Client: How does an antibody grip a site where greasy leucines and alanines lie among charged side chains? My target is an HMA domain-containing protein from Clostridia, possibly just one domain of it.

Target: MKIKYTITGLDCPNCAAKLADKMSALDGVDSAKINFLTEKLTVETSLEENAAYALLQDAASAFSRDVKIEK

Starting antibody Fv: VH: EVQLVESGGGLVQPGGSLRLSCAASGFSLSSYAIHWVRQAPGKGLEWVASIYLDFDFTYYADSVKGRFTISADTSKNTAYLQMNSLRAEDTAVYYCARGLLVFKGSSEYKHSYWGQGTLVTVSS VL: DIQMTQSPSSLSASVGDRVTITCRASQSIYPFLAWYQQKPGKAPKLLIYSASSLASGVPSRFSGSRSGTDFTLTISSLQPEDFATYYCQQYFLISSPRTFGQGTKVEIK

The two are predicted to dock like this:
């Protein structure tokens, strides 16, 4: 399943890349890519959408409290 | 070989303080979540607190918030549980554990490692 | 916080019996549930992770399953070494409590 989100609150392209790597390491997330300039997060996952969102938002909040993922 | 060794348990009066230590070997403490889990005599397992340095996290059970502080010293590869304002209901064996994580993959995230436990007795 | 309701609190069984223990989560935790075995005076030992995956070195008579928020540990043919207390534990999310069920004591009949 491929899902696109809006992701806000990142400070720089390197921060976005680091967060995408951490999200890609999550169990059940096949890939996660963040385009810093367009503020888009693209995720390929075998998880149910609500599980994917919960794990991704948790990882984002763990990375920085200012990072928010919008469905 | 992954190993966790708890120390610092003992007898303390209500209102007193103790500091527990969890010395880790065979892995870098900063790379994994470390948990304190306690078990009162004849009772079940109760999660107490967690630290995950890679994500700069600490979390506490409601029963210990404001009284207990989890911390770590990466230079000594050791986690700590500072326990203040101790109560009789805090009497338990305290385990430290390297637990499961929600990350992909190899056996390092799909294993659970526990120490032998250290007894804390809070009694007049 | 996520509550884990484990049942039964105890059971008596004979060697060779099929034993079933259940946990219910108060909300979805997907497959991020573990089962532990604990013998008196020892630290818990991991049996099952991700609801149904067998931990290394654990006999194949142990199995786990998930239906929604209901999780089951099954021992297909109870052995003498399986008399112990069993706990479920959720580990959903990096930043959440690691909540345990209250335990199930399996005793010899």
């Amino acid at each position: 399943m491929k899902i696109k989100y809006t992701i806000t609150g990142l400070d720089c392209p390197n921060c976005a890349a680091k967060l995408a790597d951490k999200m890609s390491a999550l169990d059940g997330v096949d890939s996660a890519k963040i385009n810093f300039l367009t503020e888009k997060l693209t995720v390929e996952t075998s998880l149910e959408e609500n599980a994917a969102y919960a794990l991704l938002q948790d990882a984002a909040s763990a990375f920085s409290r200012d990072v928010k993922i919008e469905k | 070989e992954v190993q966790l060794v708890e120390s610092g348990g003992g007898l303390v009066q209500p209102g007193g303080s103790l500091r527990l230590s969890c010395a880790a070997s065979g892995f870098s403490l900063s790379s994994y979540a470390i948990h304190w889990v306690r078990q009162a005599p004849g009772k079940g397992l109760e999660w107490v607190a967690s630290i995950y340095l890679d994500f700069d996290f600490t979390y506490y059970a409601d029963s210990v918030k404001g009284r207990f502080t989890i911390s770590a010293d990466t230079s000594k590869n050791t986690a700590y549980l500072q326990m203040n304002s101790l109560r009789a209901e805090d009497t338990a064996v305290y385990y430290c554990a390297r637990g499961l994580l929600v990350f992909k993959g190899s056996s390092e995230y799909k294993h659970s490692y526990w120490g032998q436990g250290t007894l804390v007795t809070v009694s007049s | 916080d996520i509550q884990m309701t484990q049942s039964p609190s105890s059971l008596s069984a004979s060697v060779g019996d099929r034993v079933t223990i259940t946990c219910r989560a108060s909300q979805s935790i997907y497959p991020f549930l573990a089962w532990y075995q604990q013998k008196p005076g020892k630290a818990p030992k991991l049996l099952i992770y991700s609801a149904s995956s067998l931990a290394s070195g654990v006999p194949s008579r142990f199995s786990g399953s998930r239906s929604g928020t209901d999780f089951t540990l099954t021992i297909s043919s109870l052995q003498p070494e399986d008399f112990a207390t069993y706990y479920c534990q959720q580990y959903f999310l990096i930043s959440s409590p690691r909540t345990f069920g209250q335990g199930t004591k399996v005793e010899i009949k």

Consultant: It has to cover the nonpolar surface without burying polar groups unpartnered. I mark heavy-chain residues H: and light-chain residues L:, numbering each chain sequentially, and leave target residues unprefixed. The site includes helical K22, A25, L55, D58 and A62, and a loop running from L26 to V29. All structures and outcomes here come from computation, with nothing measured experimentally. Each candidate is compared with its parent, the best design so far.

Client: The first candidate pairs H:F103L with L:F32Y. H:F103 in CDR-H3 rests on A25 and L26, and L:F32 in CDR-L1 lies against D27. What happens?

Consultant: The pair is predicted to be neutral, so the parent stays. Leucine keeps the same partners, while tyrosine hydrogen-bonds to D27 and reaches L55. That patch apparently does not require an aromatic ring at H:103.

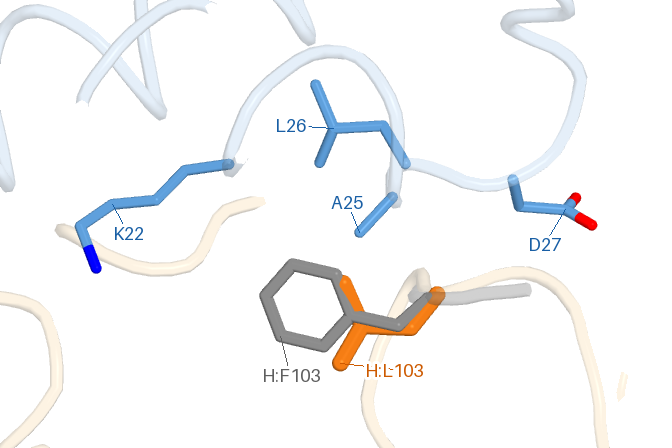
H:F103L beside K22, A25, L26 and D27, with the old side chain gray, the new one orange and target residues blue. The close-ups each come from a single predicted structure, whose polar contacts are dashed; a bond that most other predictions lack is treated as absent in the text.

Client: What about H:F57L, where the CDR-H2 phenylalanine touches A62?

Consultant: It ranks level with the parent and is not kept. Leucine still meets A62, although L:S95 loses its backbone hydrogen bond to D58. A smaller hydrocarbon seems sufficient beside this alanine.

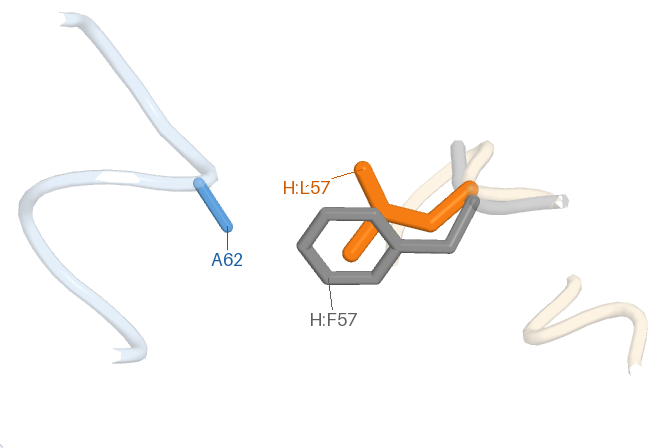
H:F57L near A62, with the old binder laid onto the new pose.

Client: L:L93 in CDR-L3 leans on L55 and D58. How does L:L93K fare?

Consultant: It is predicted to be deleterious, and no reliable binding arrangement emerges. Lysine could in principle pair with D58, but its charge may sit poorly beside L55.

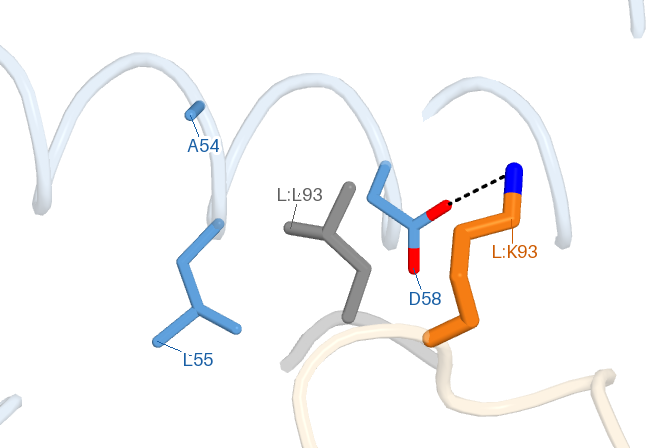
L:L93K with A54, L55 and D58.

Client: And H:F103H, changing the ring that covers A25 and L26?

Consultant: That underperforms in silico, with the complex too uncertain to read. Since leucine is tolerated in the earlier pair, histidine's polarity is a likelier problem than its size.

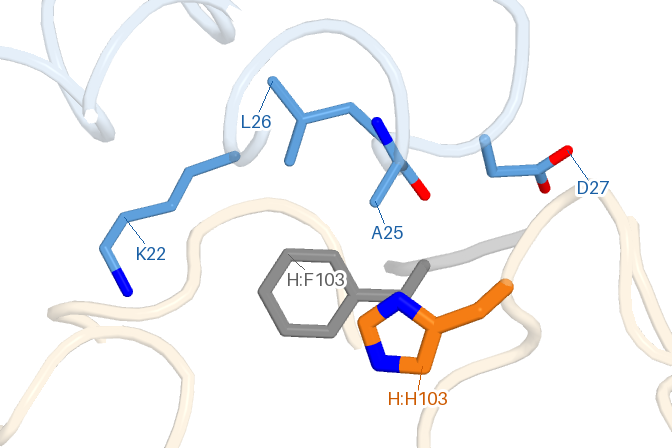
H:F103H with K22, A25, L26 and D27.

Client: L:I94 makes a backbone hydrogen bond to D58. What does L:I94H do?

Consultant: It brings a large predicted loss, and the binder's placement becomes doubtful. Histidine has the same backbone, so that bond alone does not explain it. Isoleucine's branched, nonpolar side chain may help seat the loop.

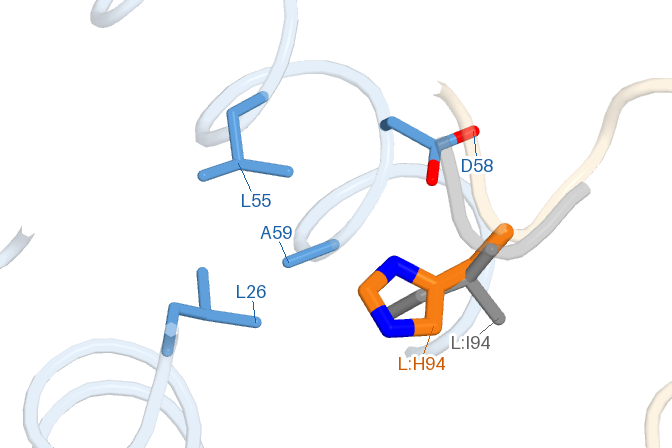
L:I94H with L26, L55, D58 and A59.

Client: Suppose L:L93R and L:I94K come together, replacing the leucine on L55 and D58 and the isoleucine bonded to D58.

Consultant: That candidate ranks far lower and has no dependable docked structure. Neither change can be blamed alone, but adjacent charges may be costly to bury here, even near an aspartate.

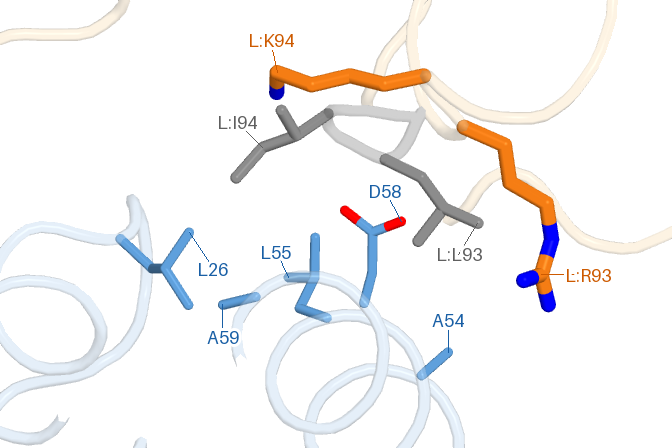
L:L93R and L:I94K laid onto the earlier design's pose, near L26, A54, L55, D58 and A59.

Client: How about L:L93N, an uncharged replacement for that leucine against L55 and D58?

Consultant: It is predicted to bind much more weakly, again without a trustworthy arrangement. Asparagine is close to leucine in size, which suggests that polarity is unwelcome even without a charge.

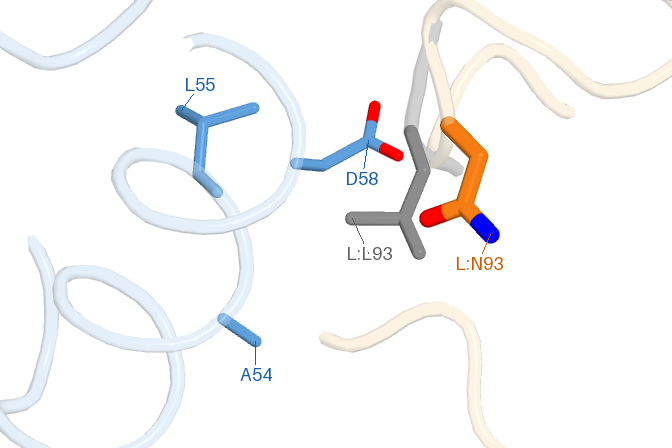
L:L93N with A54, L55 and D58.

Client: L:Y30 in CDR-L1 lies across E48, N50 and A51. What of L:Y30R?

Consultant: The predicted loss is large, and its contacts cannot be assigned with confidence. Any attraction to E48 presumably fails to replace the broad surface of the tyrosine ring.

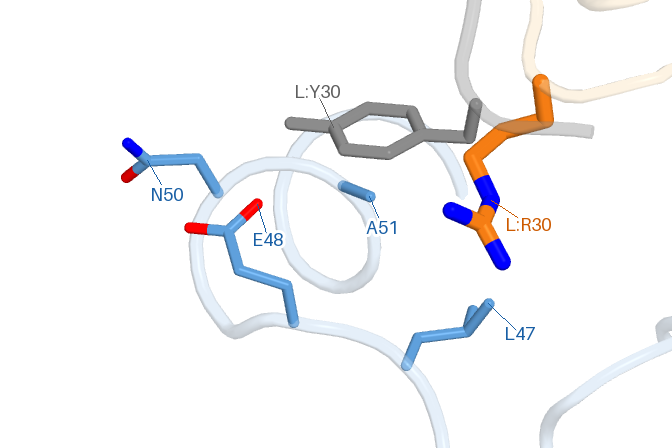
L:Y30R with L47, E48, N50 and A51.

Client: Now H:K104W. This CDR-H3 lysine hydrogen-bonds to the backbone of S24 and V29, bonds backbone to backbone with A25, and touches A25 and L26.

Consultant: Tryptophan ranks lower and leaves the binding geometry unresolved. Lysine's slender chain probably delivers its amine to backbone carbonyls where the helix ends, which a bulky indole cannot imitate.

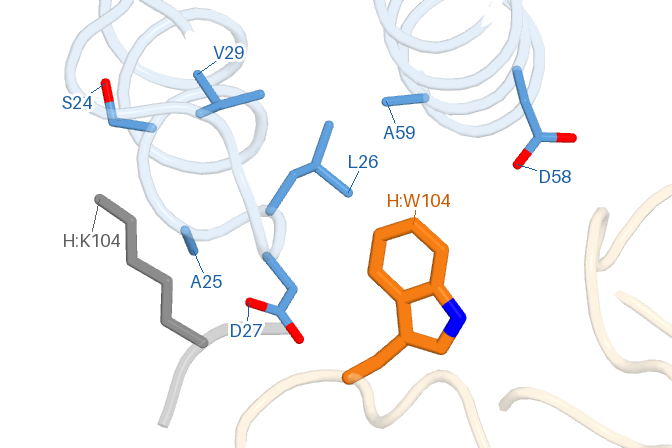
H:K104W laid onto the earlier design's pose, near S24, A25, L26, D27 and V29.

Client: What if H:F103I accompanies L:F92H? The former phenylalanine covers A25 and L26, the latter A54 and L55.

Consultant: Together they are predicted to be deleterious, with no settled placement. Histidine may be too polar for A54 and L55, or isoleucine's branching may fit badly. This candidate cannot separate the two.

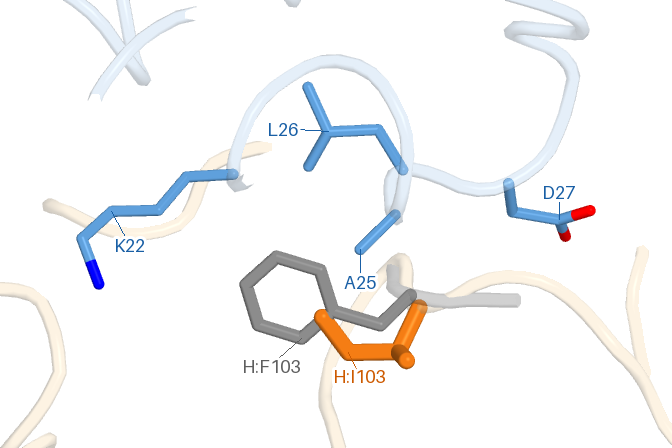
H:F103I with K22, A25, L26 and D27.

Client: What does L:L93P do to the leucine's hold on L55 and D58?

Consultant: The change is predicted to be neutral and is not carried forward. Proline only grazes D58, but L:I94 now presses on D58, H:Y109 on D27 and L:Y30 on A54. Meanwhile L:Y30 leaves E48, H:K104 loses its bond to S24, and L:S95 its backbone bond to D58. Staying nonpolar at L:93 may matter more than leucine's particular contacts.

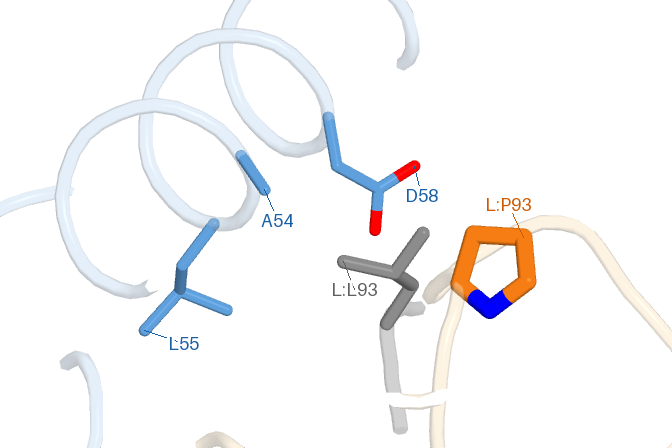
L:L93P with A54, L55 and D58.

Client: And L:F32Y alone, on the ring beside D27?

Consultant: It ranks about the same, so the starting design remains the parent. Tyrosine hydrogen-bonds to D27 and touches both D27 and L55. The new bond may only repay the cost of taking the hydroxyl out of water.

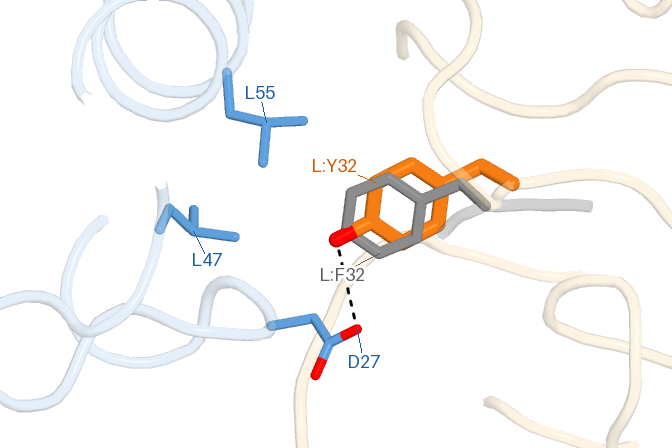
L:F32Y with D27, L47 and L55.

Client: Take H:F57V with H:L101S. H:F57 touches A62, while H:L101 in CDR-H3 has no persistent target contact.

Consultant: This candidate outperforms in silico and becomes the parent, with both changes. Valine scarcely brushes A62 and serine makes no lasting contact, so the contacts do not explain the gain, and neither change can take sole credit.

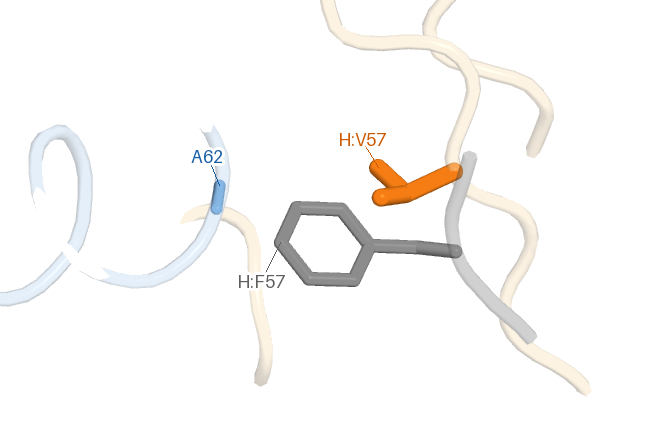
H:F57V near A62.

Client: L:S50 in CDR-L2 hydrogen-bonds to D27. How does L:S50I compare?

Consultant: It is predicted to be neutral and is set aside. Isoleucine simply rests against D27, as H:K110 now does too. H:K104 trades contact with A25 for a bond to the L26 backbone, H:D54 trades a backbone bond to K22 for packing, and L:Y30 leaves E48. These shifts may roughly cancel.

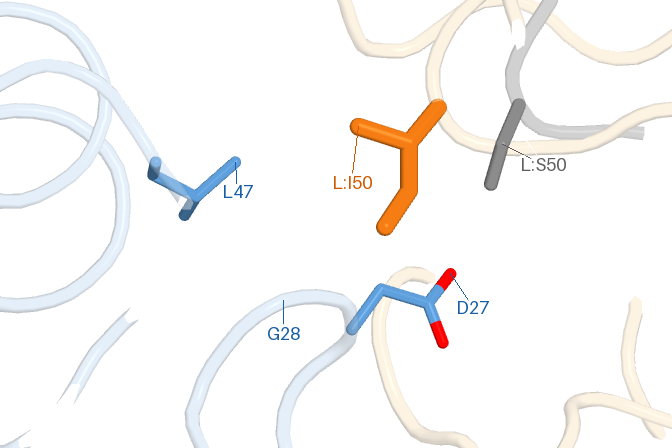
L:S50I with D27, G28 and L47.

Client: What about L:P31F? That CDR-L1 proline has no regular contact with the target.

Consultant: It gives a predicted gain and joins the parent. The phenylalanine makes no consistent contact in this candidate either, so the cause is unclear. Replacing proline might let the loop position L:Y30 and L:F32 better.

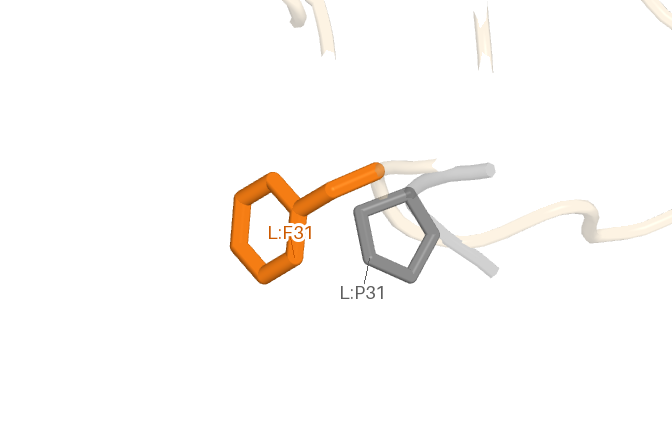
L:P31F, with no target residue close enough to be drawn.

Client: Consider H:V102L with L:S95T. The CDR-H3 valine touches L26 and L55 and bonds backbone to backbone with D27. The CDR-L3 serine hydrogen-bonds to D58 through both backbone and side chain.

Consultant: The pair ranks alongside the parent and is not adopted. Leucine keeps the D27 bond but loses the contacts with L26 and L55, while threonine keeps serine's bonds and adds packing against D58 and A62. Elsewhere H:K104 bonds to the L26 backbone and L:L93 leaves A54. Gains and losses plausibly balance.

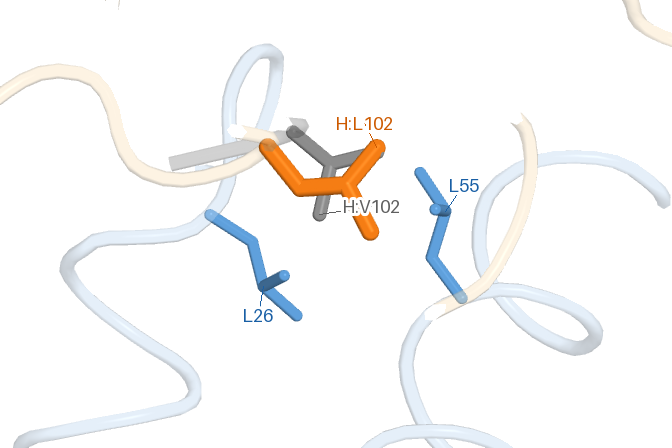
H:V102L with L26 and L55.

Client: And H:V102K, replacing that same valine against L26, L55 and D27?

Consultant: It is predicted to bind more tightly and becomes the parent. Lysine retains both leucine contacts, presumably through its hydrocarbon stem, and the backbone bond to D27. H:Y109 gains a hydrogen bond to D27, H:F103 reaches K22 and L:I94 meets D58, while H:K104 loses its S24 bond and L:L93 leaves A54 and L55. The acidic surroundings may favor the charge, though no salt bridge from it appears.

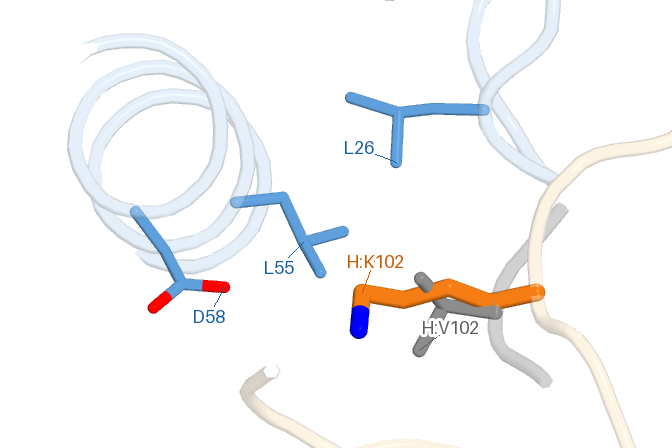
H:V102K with L26, L55 and D58.

Client: Which design is best overall?

Consultant: The one carrying H:F57V, H:L101S, H:V102K and L:P31F. It ranks far higher than the start, with a confidently predicted interface in which L:F31 now touches D27 and L47.

Final design: VH: EVQLVESGGGLVQPGGSLRLSCAASGFSLSSYAIHWVRQAPGKGLEWVASIYLDFDVTYYADSVKGRFTISADTSKNTAYLQMNSLRAEDTAVYYCARGLSKFKGSSEYKHSYWGQGTLVTVSS VL: DIQMTQSPSSLSASVGDRVTITCRASQSIYFFLAWYQQKPGKAPKLLIYSASSLASGVPSRFSGSRSGTDFTLTISSLQPEDFATYYCQQYFLISSPRTFGQGTKVEIK

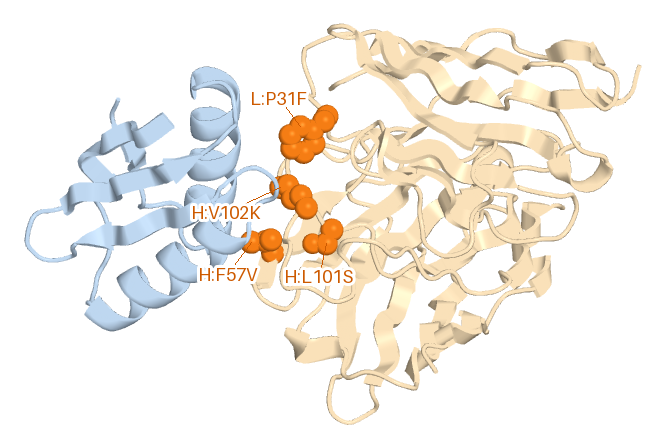
The whole final complex, with the target pale blue, the binder pale orange and side chains that differ from the start as orange spheres.

Client: So what does this target want from a binder?

Consultant: The predictions favor nonpolar cover for its nonpolar patches: phenylalanine or leucine at H:103 over A25 and L26, and retained rings at L:Y30 over E48 and A51, L:F92 over A54 and L55, and H:F55 by K22, A62 and F63. They favor a nonpolar residue at L:93 and isoleucine at L:94. Lysine suits H:104, where it reaches target backbone, and H:102, where it lies along L26 and L55.

The modelled polar anchors are H:D54 with K22, the H:102 backbone, H:Y109 and L:S50 with D27, and L:I94 and L:S95 with D58, although an extra hydrogen bond does not guarantee a gain. The predictions argue against polar or charged replacements at L:93 and L:94, histidine at H:103, tryptophan at H:104 and arginine at L:30. A nearby acid on the target is not reason enough to add a positive charge.